Nanobody changes against a CopG domain-containing protein

The binder covers a mostly helical surface of a ribbon-helix-helix CopG domain-containing protein from Actinomycetes. The site joins a charged helix near the N-terminus to C-terminal helices rich in nonpolar and acidic residues, along with their connecting loop. All structures and binding effects here are predicted by computation, and none has been measured.

Target: MTSALVENLPRETADFLHRRTRRAGAGSVAEHVRHELITLARERAPIDNVVELAAEPDARPLPRPEVDHDAAILRSAYALPDDVWDVLCLRAAATGVPVSDYVHDELIALSRRTTIDDVMWEFGEVQAADPSLDIDFDAVLKAARYARGLD

Starting nanobody: QVQLVESGGGVVQPGRSLRLSCAASGSVYSIDLMGWYRQAPGKQRELVASIFHIFDFINYADSVKGRFTISRDNSKNTMYLQMNSLKPEDTAVYYCYAMKLRPGDGPGDEKYKYWGQGTQVTVSS

Here is the predicted structure of the unmutated complex.
Amino acid sequence: MTSALVENLPRETADFLHRRTRRAGAGSVAEHVRHELITLARERAPIDNVVELAAEPDARPLPRPEVDHDAAILRSAYALPDDVWDVLCLRAAATGVPVSDYVHDELIALSRRTTIDDVMWEFGEVQAADPSLDIDFDAVLKAARYARGLD
Amino acid sequence: QVQLVESGGGVVQPGRSLRLSCAASGSVYSIDLMGWYRQAPGKQRELVASIFHIFDFINYADSVKGRFTISRDNSKNTMYLQMNSLKPEDTAVYYCYAMKLRPGDGPGDEKYKYWGQGTQVTVSS
């Protein structure tokens, strides 16, 4: 089984991805993860310096990514486009890990970047589930801004 | 599935204090909110206080502000309600409450709201 599938991610990361899926109105968590990985691949990452050095004419070539069953399962599960998949595989090779481990670690890192908008949306969902809570959203916003200023 | 067990209720004179406890067990990960509701005879259940997982944000009903304090001990999965300056109007069964927006991992764990059995608080002379 591939470590980067949602059922194999840490509980906090899976919970984050499910919340983002609901907020985005996506049809499934896999569809939402697909969009997150596309965004990840199309943004420059520090490891790309290593990828680019390996592409110079006199450089030692990066190992070709091994085509294995776990990699194919991962690509298929998220329906990743060729250009996105190629970037992820090159970054994984430059990092020295299987592509499934690379994606696993990147999804964990993503879940640690919860935004103020994520927080406000979550409190809204809690309020909708129980109107008797009478949440003070101005107080929530102030608390969220304060906590991020101290991080 | 989440199980909630309340304790600390009793009979006290007006002006005295009580401390309620609610121990949570089971699938306690991902609880978004815990809190206390109360129900007096012949009245509807009402929110007393809640504490949110996010930043330990706390909300109180106006009728208890300044007198009641909610807190929790994450190492024991236990929430507390310190009730000071008790009034006869505070007489009620107090229920521990928890909410999860995300269902748990198993069949039948689709409930978003969990209730304790309640603990009686009686304030009378």

Numbering runs sequentially along each chain, with no antibody scheme. Every change is in the binder, and each trial is compared with the current lead, initially the starting nanobody.

Trial 1 is Y29F+F55L+D105G. In CDR1, Y29 rests against target R11. In CDR2, F55 covers target V119, A143, A144 and A147, while D105 in CDR3 has no lasting contact. Predicted binding is far weaker, and the changes are dropped. The variant has no reliable placement on the target, and the three effects cannot be separated.

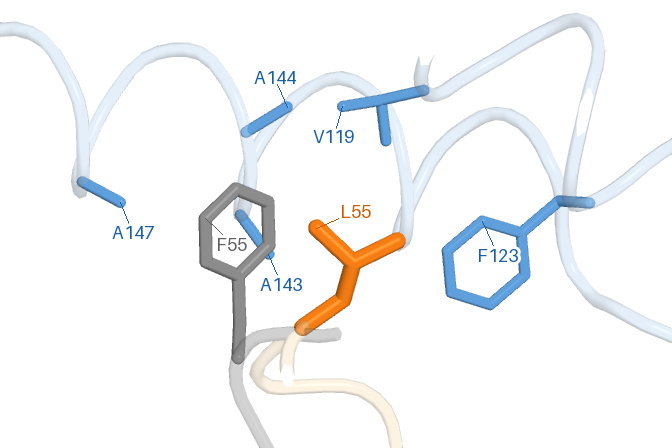
F55L overlaid on the earlier pose near target V119, A143, A144 and A147, with the old side chain gray, the new one orange and target residues blue. Dashes in these pictures mark polar contacts in a single prediction; only those that persist from model to model count as bonds in the text.

Trial 2 tests Y29F alone, removing the hydroxyl from the ring beside target R11. It comes out far behind in the prediction. Again the pose is uncertain, so this change could account for the previous result, though the contacts do not explain why.

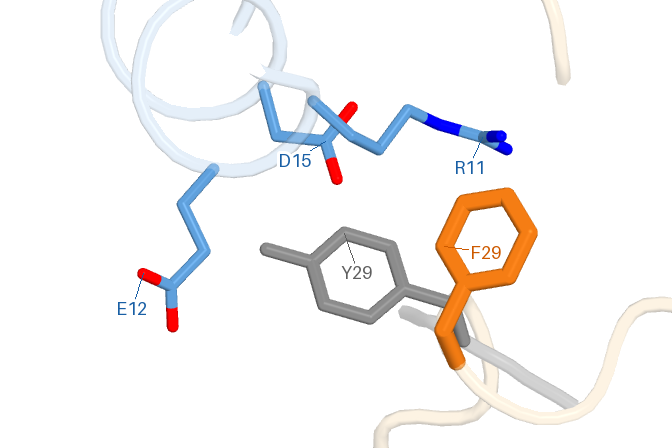
Y29F overlaid on the earlier pose, with target R11, E12 and D15.

Trial 3, L33V, shortens a CDR1 side chain that meets target L133. The change is predicted to stabilize the complex and enters the current lead. Valine keeps that contact, although hydrogen bonds from binder S30 to target D15 and binder Y37 to target D130 disappear. The smaller side chain may fit more easily, but the contacts show no clear gain.

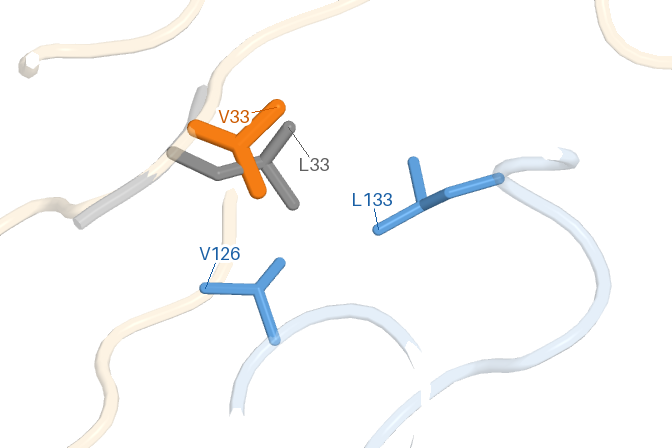
L33V with target V126 and L133.

Trial 4 is F55L+P103Y. F55 lies on target V119, A143 and A144, while P103 in CDR3 only grazes target D15, H18 and R22. Predicted binding is stronger, and both changes are kept. L55 retains A143 and A144. Y103 lies against target D15, H18, R19 and E125, hydrogen bonding to E125. Binder R102 also reaches target R11, and binder D109 forms a salt bridge with target R22. Tyrosine plausibly fills underused polar space, though neither change is isolated.

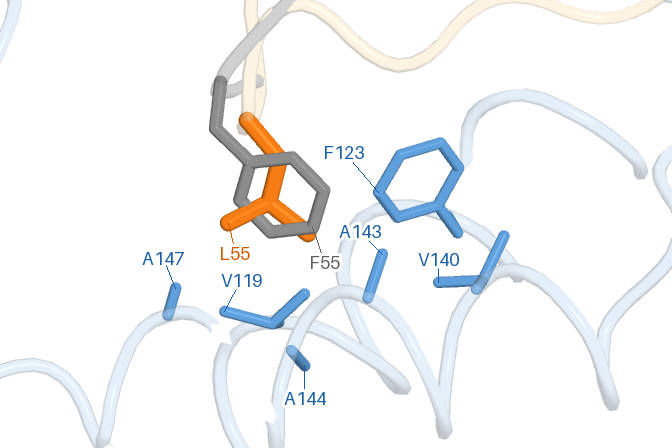
F55L with target V119, A143, A144 and A147.

Trial 5 makes Y29D+I54L+P107G. Y29 touches target R11, I54 in CDR2 touches target E122 and F123, and P107 in CDR3 has no persistent partner. The variant comes out ahead in the prediction and becomes the current lead. D29 makes no stable contact, L54 adds target V119, and the G107 backbone hydrogen bonds to target R22. Better nonpolar packing or a more flexible loop could each contribute. Evidently a ring at 29 is dispensable in this combination.

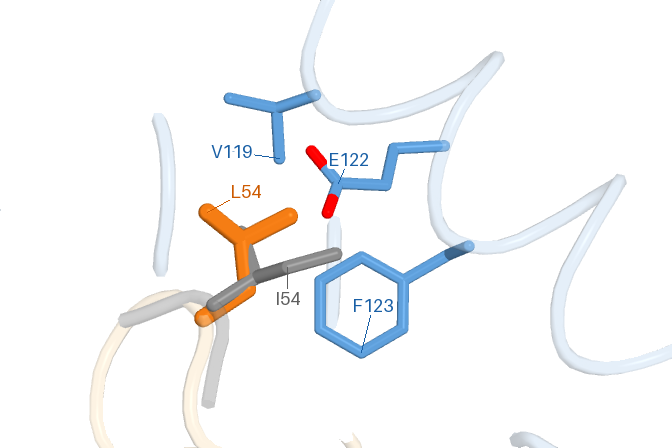
I54L with target V119, E122 and F123.

Trial 6 is L55V+L101F+K113Y. L55 now contacts target V119, A143 and A144. In CDR3, L101 sits on target E125 and V126, while K113 lies against target D130 and hydrogen bonds to the A129 backbone. Together the changes are predicted to destabilize the complex greatly. No dependable pose emerges. Shorter reach at 55, crowding at 101 and loss of a positive charge beside D130 are all possible causes.

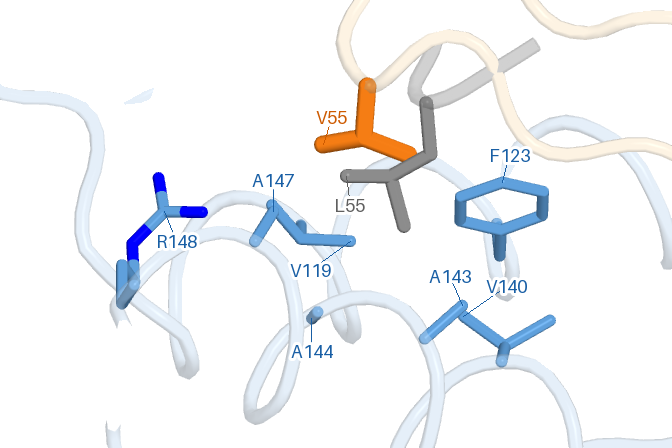
L55V with target V119, A143, A144 and A147.

Trial 7 combines L55F+F57L+L101E. L55 and L101 have the partners just described, and F57 in CDR2 spans target F123, A139, V140 and A143. Predicted binding is much weaker. The binder shifts: F55 keeps the leucine's contacts, but L57 holds only F123 and V140. E101 forms a salt bridge with target R22 while approaching the like-charged E125. Binder F52 loses target V126, and binder L54 loses target E122. Reduced packing and charge repulsion may outweigh the new bridge.

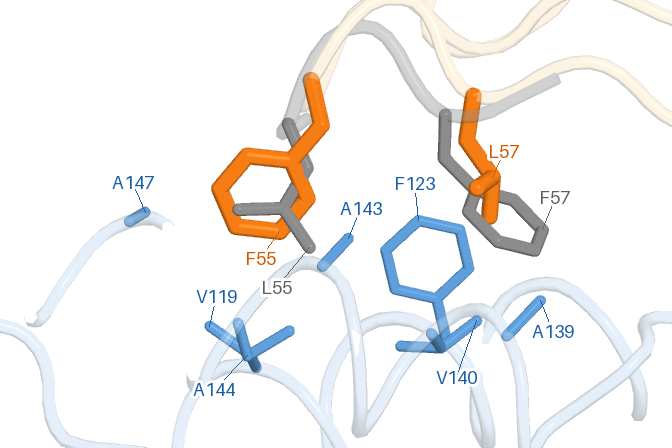
L55F and F57L with target V119, F123, A139, V140, A143 and A144.

In trial 8, S30W replaces a CDR1 serine that just brushes target R11. It comes out behind in the prediction. W30 lies against target R11 and E12, and new hydrogen bonds join the binder L101 backbone to R11 and binder K111 to the target A129 backbone. These gains do not explain the outcome, although burying charged residues under a large ring may carry a cost.

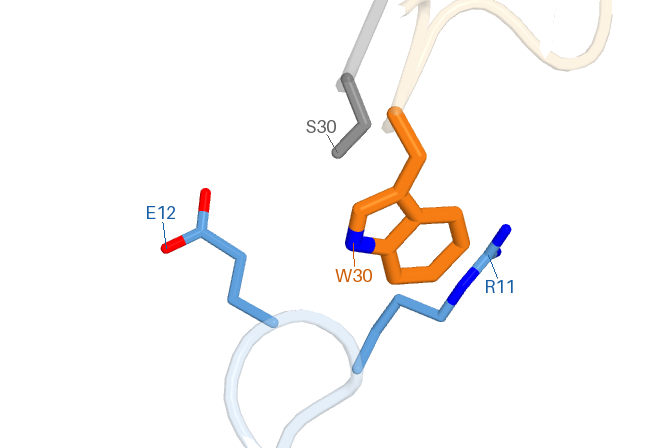
S30W with target R11 and E12.

Trial 9 is D29W+L54M. D29 has no regular partner, and L54 contacts target V119, E122 and F123. The pair is predicted to destabilize the complex substantially. W29 reaches target R11 and M54 keeps the leucine's partners, but binder R102 stops resting on R11 and the G107 bond to target R22 disappears. Tryptophan may displace CDR3, though methionine could share responsibility.

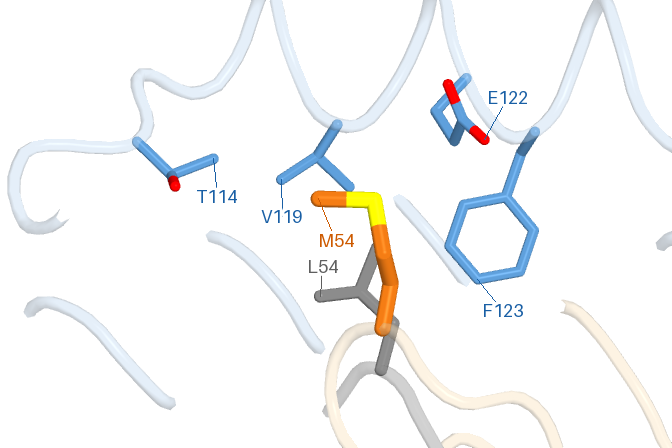
L54M with target V119, E122 and F123.

Trial 10 makes L54M+Y97T+Y103F. L54 occupies the same patch, and Y97 in CDR3 hydrogen bonds to target D130. Y103 contacts target D15, H18, R19, R22 and E125, with a hydrogen bond to E125. The variant falls far behind in the prediction. Its placement is unresolved. Removing both tyrosines' links to acidic residues is a plausible cost, but no single change can be blamed.

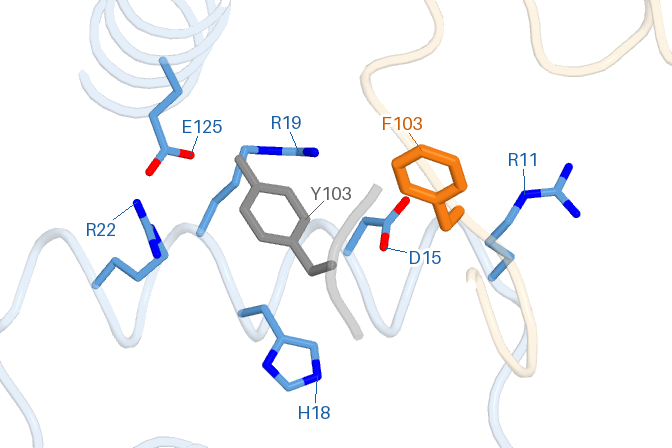
Y103F overlaid on the earlier pose, with target D15, H18, R19, R22 and E125.

Trial 11, Y103K, puts a flexible, positive side chain in place of the ring that bridges the target's N-terminal helix and E125. Predicted binding is far weaker. K103 forms a salt bridge with target D15 and a backbone hydrogen bond to target R22, but leaves H18, R19 and E125. Binder R102 loses target R11, and G107 loses its bond to R22. A broad ring seems to support this loop better than a charge pair does.

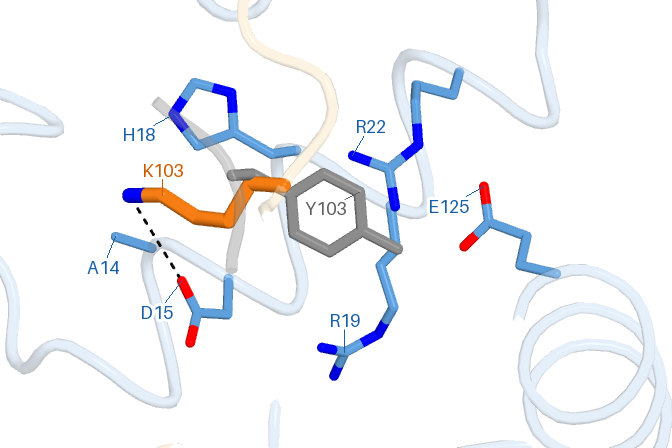
Y103K with target D15, H18, R19, R22 and E125.

Trial 12 is L54Q, at the leucine lying on target V119, E122 and F123. A large destabilization of the complex is predicted. With no trustworthy pose, the reason is an inference: a polar amide probably suits V119 and F123 poorly, even with E122 nearby.

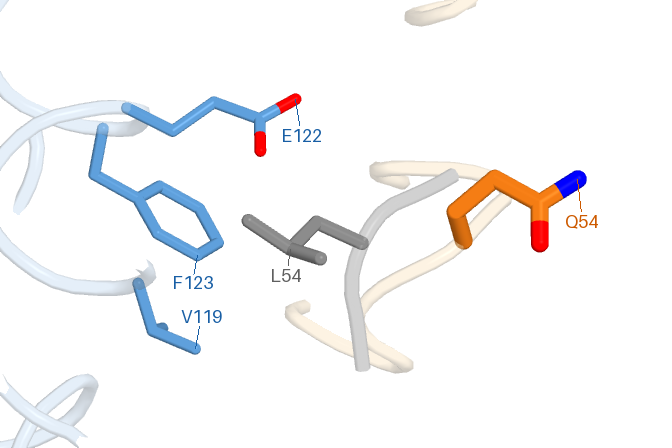
L54Q overlaid on the earlier pose, with target V119, E122 and F123.

Trial 13 tests Y103F alone, at the tyrosine that hydrogen bonds to target E125. Predicted binding is weaker. F103 still touches target H18, R19, R22 and E125 but loses D15 and the hydrogen bond, while binder K111 gains a bond to the target A129 backbone. The hydroxyl appears useful, and the smaller setback than with lysine suggests that the ring contributes too.

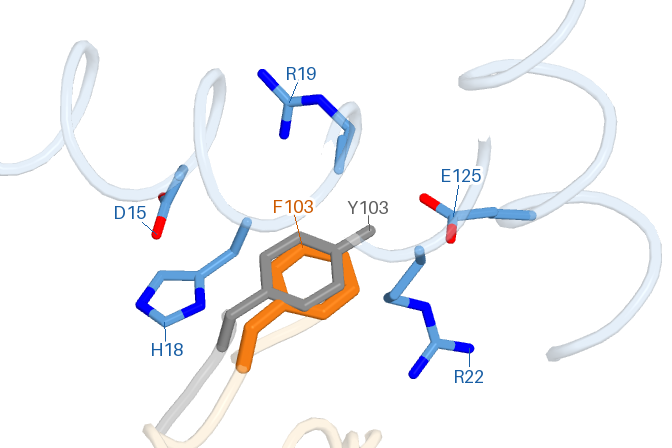
Y103F with target D15, H18, R19, R22 and E125.

Trial 14 is L55Y+L101A. L55 covers target V119, A143 and A144, and L101 covers target E125 and V126. The pair comes out far behind in the prediction. Y55 trades A143 for A147 and hydrogen bonds to target R148, while A101 loses contact. The Y103 bond to E125 and the R102 contact with target R11 also vanish. L101 may brace CDR3, though its role is not isolated.

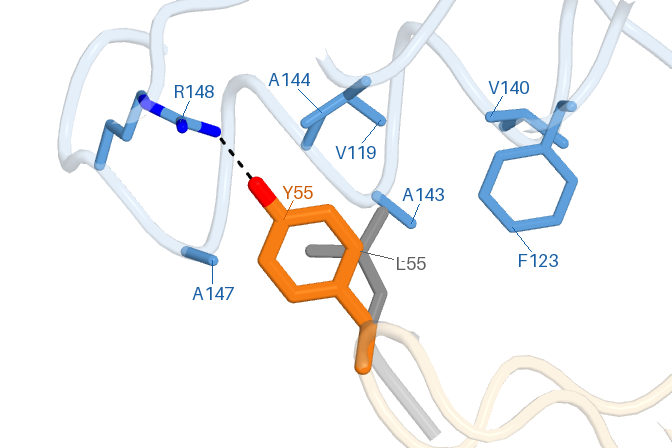
L55Y with target V119, A144, A147 and R148.

Trial 15 combines S30A+R102N+Y103F. S30 skims target R11, R102 lies against R11 despite their shared charge, and Y103 spans the polar patch and bonds to target E125. Predicted binding is much weaker. Neither A30 nor N102 holds a contact, and F103 retains only target R19 and R22. The loss exceeds that of Y103F alone, suggesting that R102's packing may be worth its repulsion, although S30A could also matter.

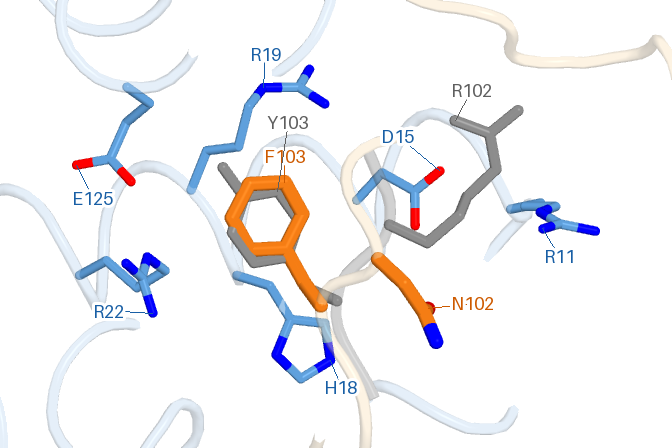
Y103F and R102N with target R11, D15, H18, R19, R22 and E125.

The best design overall is the lead from trial 5, carrying Y29D+L33V+I54L+F55L+P103Y+P107G. Its predicted binding is far stronger than the starting nanobody's, and its interface is modelled with confidence.

Final nanobody: QVQLVESGGGVVQPGRSLRLSCAASGSVDSIDVMGWYRQAPGKQRELVASIFHLLDFINYADSVKGRFTISRDNSKNTMYLQMNSLKPEDTAVYYCYAMKLRYGDGGGDEKYKYWGQGTQVTVSS

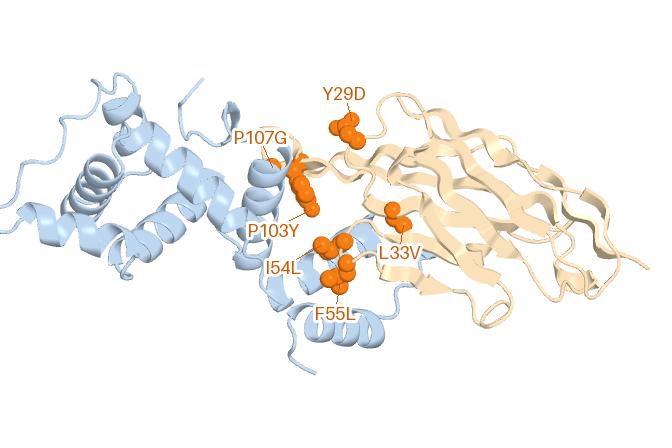
The final complex, with the target pale blue, the binder pale orange and side chains that differ from the start as orange spheres.

The predictions favor nonpolar coverage of the target's C-terminal helices. Binder F52 and F57 place rings around target F123, with leucines at 54 and 55 covering V119 and its neighbors. Binder V33 and framework L47 meet target L133, while binder M99 and L101 cover target V126. Polar support comes from binder Y37 to target S132, N59 to the target loop backbone, and Y97 and K113 around target D130. Several of these positions are never varied alone, so their preferences remain tentative.

On the charged side, the predictions favor tyrosine at binder 103, with its ring against the N-terminal helix and its hydroxyl available to target E125, accompanied by R102 and a flexible G107. They disfavor glutamine at 54, lysine or phenylalanine at 103, tryptophan at 30 and phenylalanine at 29. Replacing L101 also fares poorly, though always alongside other changes. An added salt bridge or hydrogen bond brings no predicted benefit in the variants that give up established packing.